User: A phenylalanine on a loop stands out at this site, close to a pair of acidic side chains. The target is a phosphotyrosine protein phosphatase I domain-containing protein from Eubacteriales, and the binder is a nanobody.

Target sequence: MGPGLVRGKGVSMVLFVDINDICRAPLAAALYQRACGKPAYSAGVYADEGAALCKAVCPPLIGAHRSRQLSAAMLEKADDVWCVTAAIARHLAEEHPQQAHKIHAMADIEDPFGMGNEAYARCADEIRAQVEELP

Starting nanobody: QLQLVETGGGLVKPGGSLRLSCVVSGFDIEFRWMAWVRQAPGKELEWVSSILSLEGRIYYEDSVKGRFTISTDNAKNTLYLQMSSLKPEDTAVYYCARAEPGTLEYDYWGQGTQVTVSS

Here is the predicted structure of the unmutated complex.
């Protein structure tokens, strides 16, 4: 199975984007789907394809996930793209100007890498609060 | 082929300054956590500083805060460590390293550059 998005008739497609697709974005997609009941997917702007979630992320919440490198096709198919930081959103909009109108930034979610388990818990709490307020 | 090449080490008096450079090829440093790690004679590796340039995140080990500055020039794919107020205990081989995503391990290292702080 390639990294493509699969879409049901009449269902909006929301794509969450971080750098590596192993922590912030896959967690955001999982929490958005739980909160809104809508399908959500994740990808990274600089990901190793097929990598596992980072160990500090709670696997049962996300389920089985393998990282995806963001592609132009994913951007074209998504109805809305939510980047975990303004820096990532700016980078994507510069790289893909035709898709800039649907590329949005969340309030910056700090990368918890190297900051211990409490940083990952704070990251999850911030993501949860934000995705519950998305349209 | 991934390469990390450190330069800028040397002999300097206490209180002096040096700027280390790490020229990187084979990947874009903007998108990865990059670090300076040092090893003093007879000691274990010690993390010094880390940067995630894309998102503007920078961290320092306590003993170097206020004296060392990590930065990048993404157009040149080069990582820097500006060291000021150098002390004899800063004497070490300094390595440029790339962090593996999702772990506390470094997957690629430079050869290191020697910094010696001595009267």
């Amino acid at each position: 199975m390639g990294p493509g998005l699969v879409r049901g008739k009449g269902v909006s497609m929301v794509l969450f984007v971080d750098i590596n697709d192993i922590c912030r974005a896959p967690l955001a997609a999982a929490l958005y789907q739980r909160a809104c009941g809508k399908p959500a997917y994740s990808a990274g702007v600089y990901a190793d394809e097929g990598a596992a979630l980072c160990k500090a992320v709670c696997p049962p919440l996300i389920g089985a996930h393998r990282s995806r490198q963001l592609s132009a096709a994913m951007l074209e198919k998504a109805d809305d793209v939510w980047c975990v930081t303004a820096a990532i959103a700016r980078h994507l909009a510069e790289e893909h100007p035709q898709q800039a109108h649907k590329i949005h930034a969340m309030a910056d979610i700090e990368d918890p890498f190297g900051m211990g388990n409490e940083a990952y818990a704070r990251c999850a709490d911030e993501i949860r609060a934000q995705v519950e307020e998305l349209p | 082929q991934l390469q990390l090449v450190e330069t800028g080490g040397g002999l300097v008096k206490p209180g002096g300054s040096l700027r280390l450079s790490c020229v990187v090829s084979g990947f874009d440093i903007e998108f990865r956590w990059m670090a300076w790690v040092r090893q003093a004679p007879g000691k274990e590796l010690e993390w010094v500083s880390s940067i995630l340039s894309l998102e503007g995140r920078i961290y320092y080990e306590d003993s170097v805060k206020g004296r060392f500055t990590i930065s990048t020039d993404n157009a040149k794919n080069t990582l820097y460590l500006q060291m000021s107020s150098l002390k004899p205990e800063d004497t070490a081989v300094y390595y440029c390293a790339r962090a593996e995503p999702g772990t506390l391990e470094y997957d690629y290292w430079g050869q290191g550059t020697q910094v010696t702080v001595s009267s």

How do they meet?

Reply: That residue is the target's Phe113, and the binder's Trp33 and Ala99 lie against it. The binder's CDR1 loop also gathers around target Tyr46, while CDR2 meets target Ile19, Arg24, Glu110 and Asp111. Numbering runs sequentially along each chain, without an antibody scheme. All structures and binding effects here come from computation rather than experiment. Each step is compared with the baseline, the best design up to that point.

User: What happens with R57N in CDR2 and G102F in CDR3?

Reply: Predicted affinity falls sharply. In the baseline, binder Arg57 forms a salt bridge with target Glu110, and binder Gly102 grazes target Ile22, Cys54 and Phe113. The variant cannot be placed reliably on the target. A bulky ring may not fit where glycine sits, though the effects of the two substitutions cannot be separated. The starting design remains the baseline.

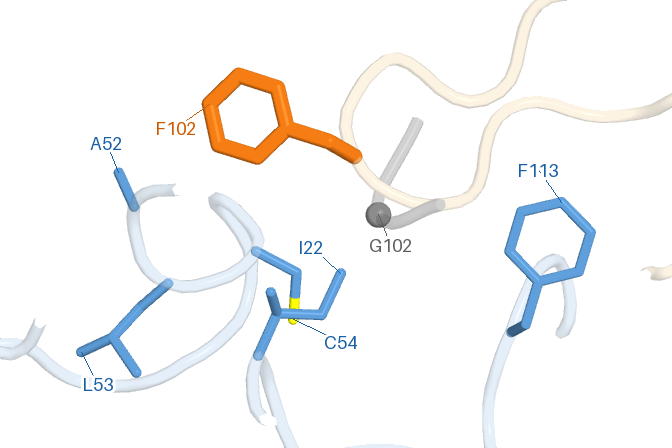
G102F near target Ile22, Cys54 and Phe113, with the old side chain gray, the new one orange and target residues blue. Only one of the repeated predictions is pictured each time, with dashes for its possible hydrogen bonds; the description keeps to bonds found in a majority of the models.

User: What about R57Q with L104S in CDR3?

Reply: Predicted affinity rises, and both substitutions enter the baseline. Binder Gln57 gives up the salt bridge but stays against target Glu110, adding contact with target Asp111 and a hydrogen bond to its backbone. Binder Leu104 rests on target Gly114, whereas the smaller serine only brushes Phe113 and Gly114. The neutral amide's backbone bond is a plausible source of the gain, but serine may contribute too.

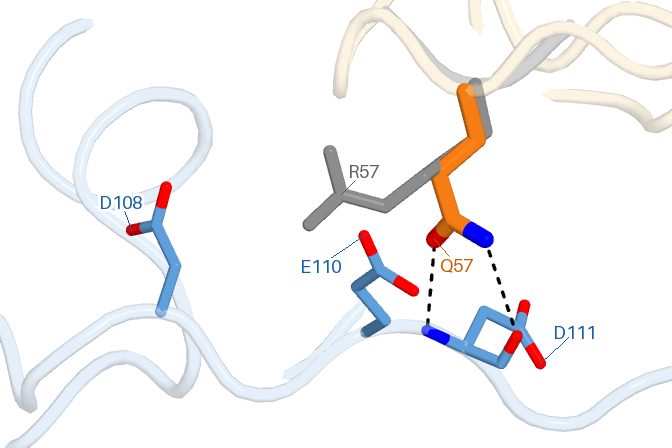
R57Q beside target Asp108, Glu110 and Asp111.

User: How do F31A in CDR1 and E100M in CDR3 fare?

Reply: There is a large fall in predicted affinity, so neither is kept. Binder Phe31 nestles against target Val45, Tyr46 and His91, while binder Glu100 hardly reaches target Phe113. No dependable complex emerges after the change. Alanine removes the entire aromatic ring, which seems the likelier cause, although this step does not isolate it.

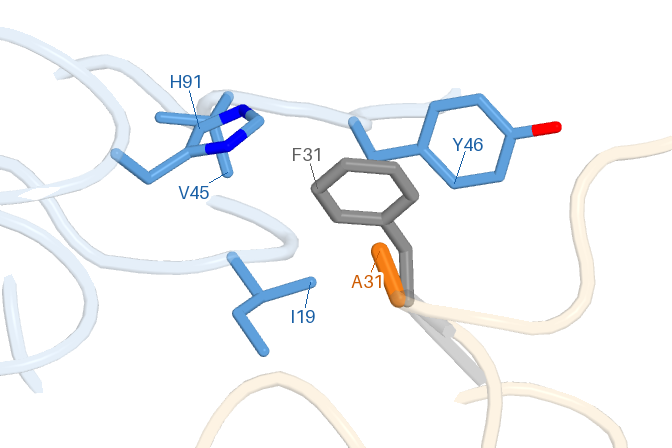
F31A among target Ile19, Val45, Tyr46 and His91.

User: And F31Y together with S104H?

Reply: Predicted affinity falls, and the baseline stands. Binder Tyr31 still meets target Tyr46 and His91 and gains a hydrogen bond to the latter, but loses Val45. Binder His104 lies more fully against target Phe113 and Gly114 than serine does, bonding to the Gly114 backbone. The added hydrogen bonds may not repay the lost nonpolar contact or the cost of taking polar groups out of water.

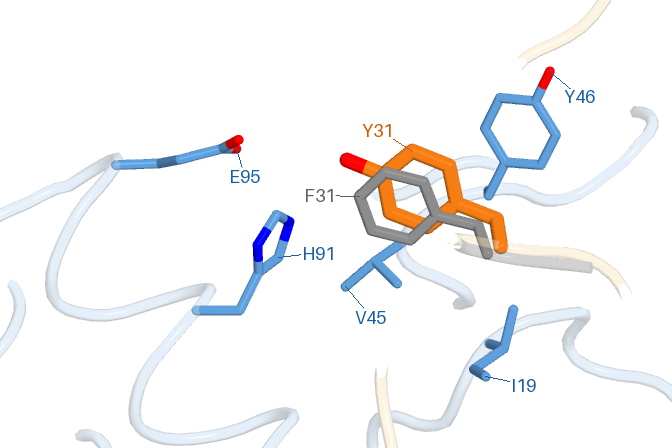
F31Y with target Val45, Tyr46, His91 and Glu95.

User: Suppose F31I is paired with T103S in CDR3?

Reply: Predicted affinity falls steeply, and the pair is dropped. The variant has no trustworthy bound arrangement. Binder Thr103 only skims target Phe113 in the baseline, so suspicion rests mainly on position 31. Isoleucine is hydrophobic, but its branched shape may be a poor replacement for a flat ring against target Val45, Tyr46 and His91.

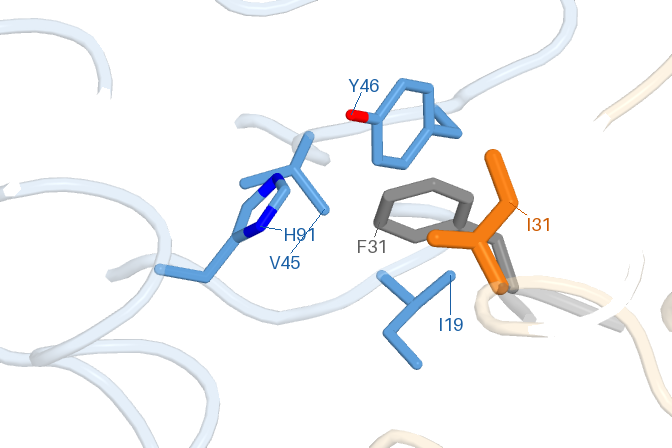
F31I facing target Ile19, Val45, Tyr46 and His91.

User: What do D28R and I29V, both in CDR1, do?

Reply: Predicted affinity stays about level, and the baseline is unchanged. Binder Arg28, like aspartate, leans on target Tyr46 and hydrogen-bonds to it through the backbone, which may explain why reversing the charge is tolerated. Binder position 29 has no lasting target contact either way. Elsewhere, binder Arg32 gains hydrogen bonds to target Asn20 and the Tyr46 backbone, while binder Glu55 loses its packing against target Thr85.

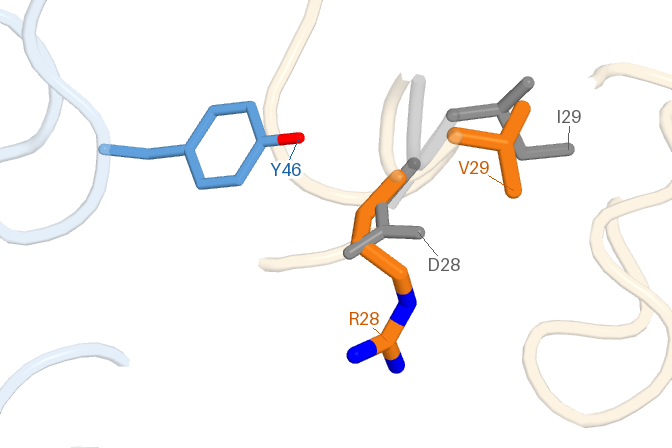
D28R and I29V alongside target Tyr46.

User: How about F31W with W33N, also in CDR1?

Reply: The fall in predicted affinity is large, so the baseline holds. Binder Trp33 ordinarily touches target Asp111 and Phe113 and hydrogen-bonds to Asp111, but the variant's placement is uncertain. Tryptophan may be too big for the space binder Phe31 fills, though asparagine could share the blame.

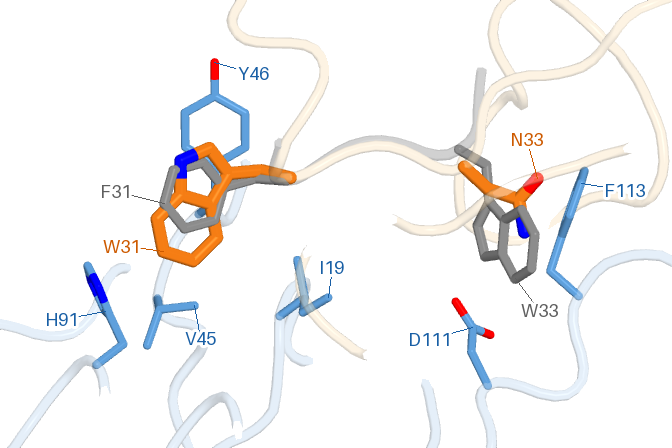
F31W and W33N near target Val45, Tyr46, His91, Asp111 and Phe113.

User: What comes of A99R alone, in CDR3?

Reply: This step brings a rise in predicted affinity, and Arg99 joins the baseline. Where alanine simply touches target Phe113, arginine hydrogen-bonds to that residue's backbone and reaches Gly114. Its length and hydrogen-bond donors seem to suit this loop.

Other shifts may matter too. Binder Arg32 gains hydrogen bonds to target Asn20 and the Tyr46 backbone, binder Trp33 trades its bond to target Asp111 for contact with Met115, and binder Pro101 loosens from target Asn20.

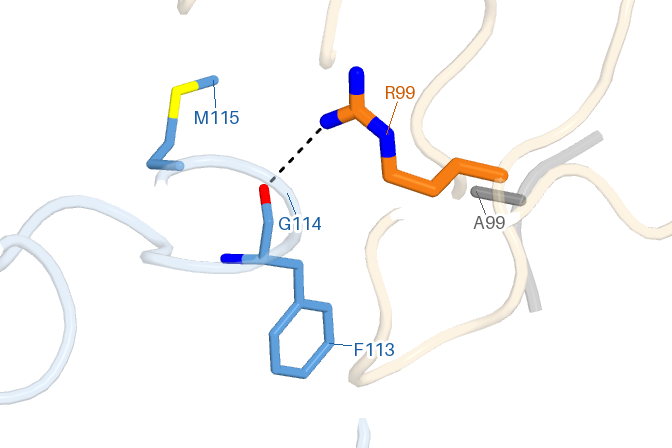
A99R beside target Phe113, Gly114 and Met115.

User: And R99Q with S104P?

Reply: Predicted affinity falls, and neither is adopted. Binder Gln99 rests on target Phe113 but lacks arginine's backbone bond and Gly114 contact, perhaps because it is shorter. Binder position 104 remains marginal, grazing target Phe113 instead of Gly114. Binder Trp33 regains its bond to target Asp111 but leaves Met115, and binder Tyr59 loses a hydrogen bond to target Glu110.

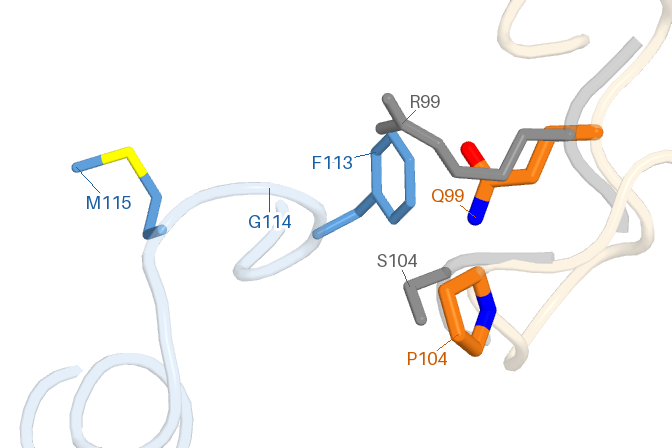
R99Q and S104P along target Phe113, Gly114 and Met115.

User: What does E55L in CDR2 do by itself?

Reply: Predicted affinity falls heavily, so glutamate stays. Binder Glu55 forms a salt bridge with target Arg24, hydrogen-bonds to Thr85 and sits against Ile19, Thr85 and Ile88. With leucine, no convincing complex appears. Leucine can make neither polar interaction, suggesting that these outweigh any repulsion between glutamate and nearby target Asp111.

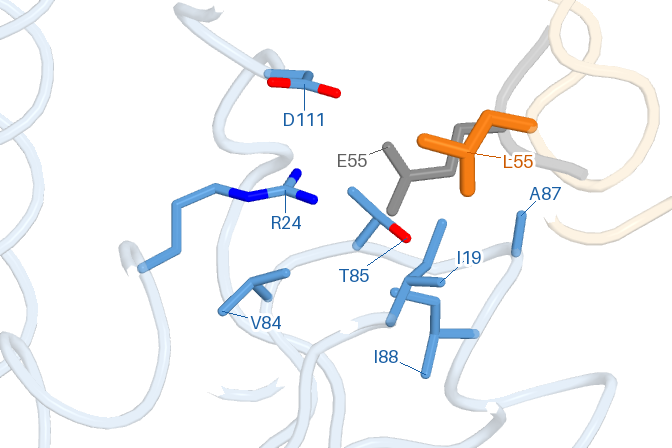
E55L among target Ile19, Arg24, Thr85, Ile88 and Asp111.

User: What if Q57N comes with P101L in CDR3?

Reply: That pair lowers predicted affinity and is set aside. The shorter binder Asn57 scarcely reaches target Glu110 and loses the bond to the Asp111 backbone. Binder Leu101 settles against target Asn20, which proline only brushes, but binder Arg32 loses its bonds to target Asn20 and Tyr46, along with its Tyr46 packing. Either set of losses could be responsible.

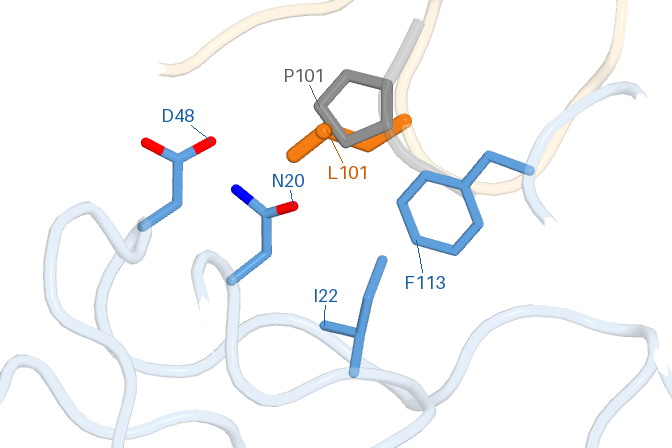
P101L near target Asn20, Ile22, Asp48 and Phe113.

User: How do W33S and E100K turn out?

Reply: Predicted affinity rises, and both pass into the baseline. Binder Ser33 gives up tryptophan's contacts with target Asp111, Phe113 and Met115, and binder position 100 has no persistent contact before or after. Binder Arg99 now lies against target Phe113 instead of bonding to its backbone. These contacts do not explain the gain. Lysine's charge might suit the acidic target loop from a distance, but neither substitution is tested alone.

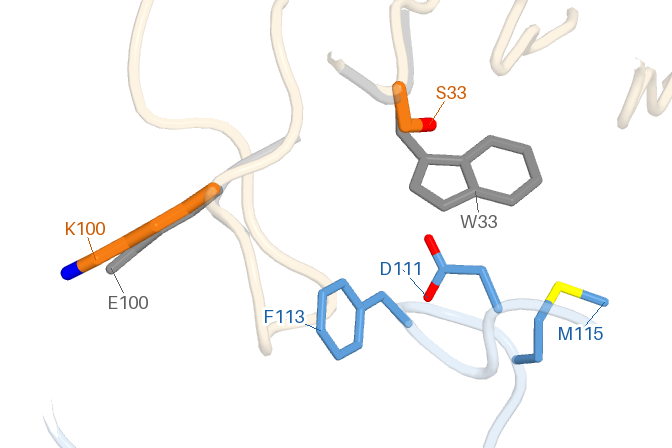
W33S and E100K with target Asp111, Phe113 and Met115.

User: What about E55Y and R99H?

Reply: Predicted affinity falls a long way, and both are discarded. The variant finds no reliable position on the target. Tyrosine cannot replace the salt bridge to target Arg24, and histidine may not span target Phe113 and Gly114 as arginine does. Given E55L, losing the acid could be enough.

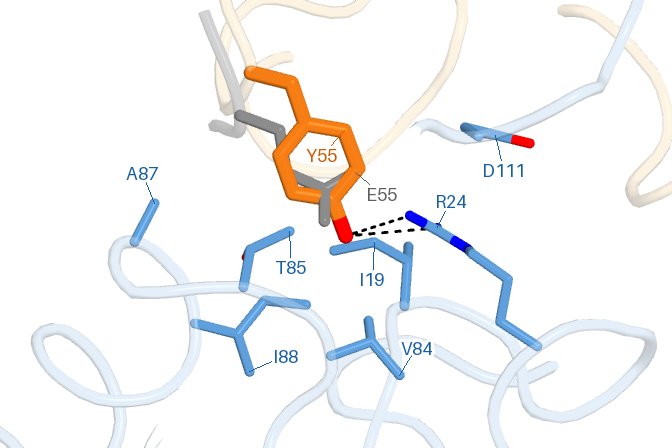
E55Y facing target Ile19, Arg24, Thr85 and Ile88.

User: And D28R combined with Q57R?

Reply: A fall in predicted affinity leaves the baseline in place. Binder Arg28 again preserves the contacts with target Tyr46. Binder Arg57 restores the salt bridge to target Glu110, but loses the Asp111 backbone bond and brings positive charge near target Arg24. Binder Leu52 also loses packing against target Asp111, as does binder Glu55 against target Thr85 and Ile88. Since the earlier pair containing D28R is neutral, Q57R is the likelier cause.

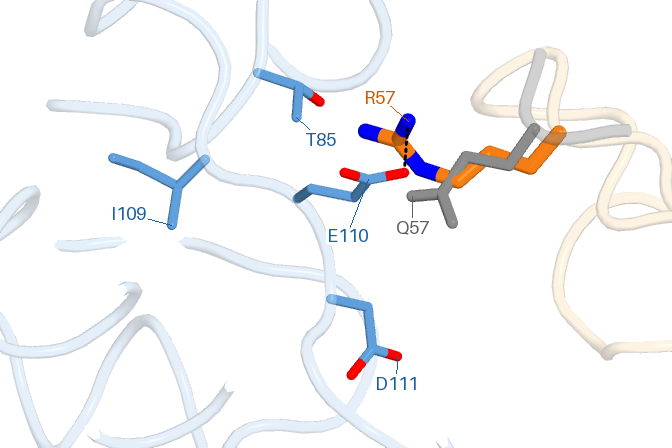
Q57R beside target Thr85, Glu110 and Asp111.

User: What follows from D28G and P101T?

Reply: Predicted affinity falls greatly, and neither is retained. The bound arrangement becomes uncertain. In the baseline, binder Asp28 leans on target Tyr46, while binder Pro101 merely skims target Asn20, Ile22 and Phe113. Adding glycine and removing proline could make both binder loops too flexible.

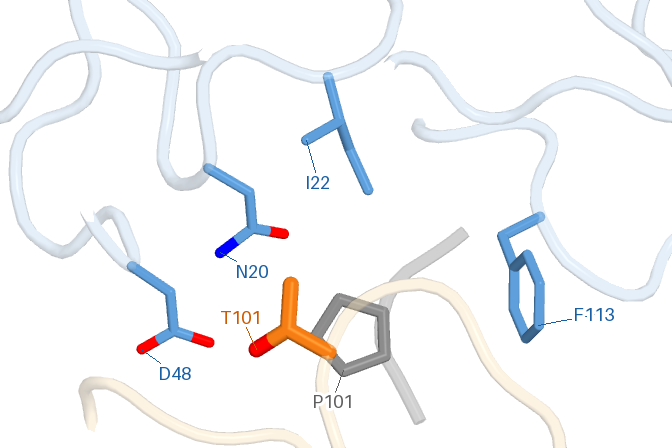
P101T near target Asn20, Ile22, Asp48 and Phe113.

User: How does Q57R fare with R99E?

Reply: Predicted affinity falls sharply, so the baseline remains. No credible complex is available to inspect. Arginine may again forfeit binder Gln57's bond to target Asp111, while glutamate replaces binder Arg99, which covers target Phe113 and Gly114, with a negative charge near an already acidic loop. Both could contribute.

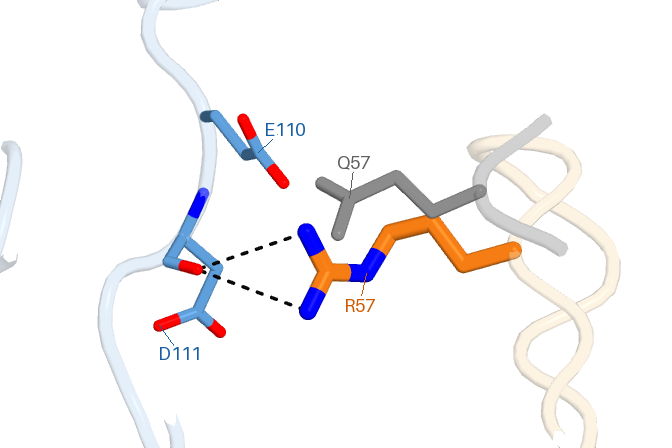
Q57R next to target Glu110 and Asp111.

User: Which design comes out best?

Reply: The one carrying W33S, R57Q, A99R, E100K and L104S. Its predicted affinity is far above the start's, and its interface is modelled with confidence.

Final nanobody: QLQLVETGGGLVKPGGSLRLSCVVSGFDIEFRSMAWVRQAPGKELEWVSSILSLEGQIYYEDSVKGRFTISTDNAKNTLYLQMSSLKPEDTAVYYCARRKPGTSEYDYWGQGTQVTVSS

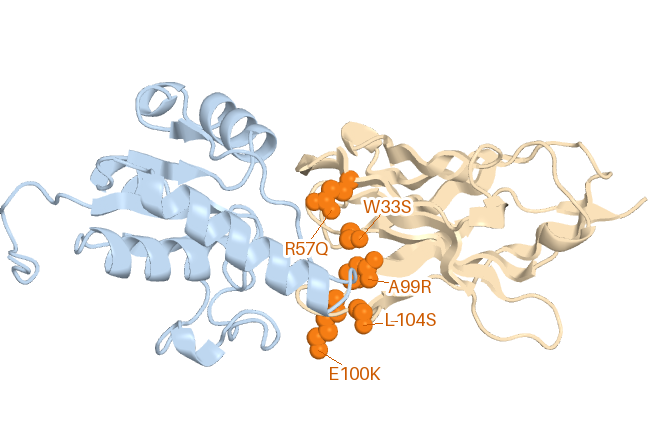
The whole final complex, with the target pale blue, the binder pale orange and side chains that differ from the start as orange spheres.

User: What does this target want from a binder?

Reply: In CDR1, the predictions favor phenylalanine at binder position 31, against target Val45, Tyr46 and His91. Every alternative tried fares worse, though always alongside another substitution. Binder Asp28 and Arg32 also hold target Tyr46, with the arginine bonding to target Asn20 and forming a salt bridge with Asp48.

In CDR2, they favor binder Leu52 and Leu54 against target Ile19, an acid at binder 55 for target Arg24 and Thr85, and glutamine at binder 57, neutral and long enough to reach the target's Asp111 backbone. Binder Tyr59 adds contacts with target Glu110 and Met115.

In CDR3, they favor a long, positive arginine at binder 99 against target Phe113 and Gly114. Binder Ser33, Lys100 and Ser104 are supported only as members of pairs.

The predictions argue against removing the acid at binder 55, reshaping the ring at 31, placing arginine or asparagine at 57, or shortening 99. Extra contacts alone do not guarantee higher predicted affinity.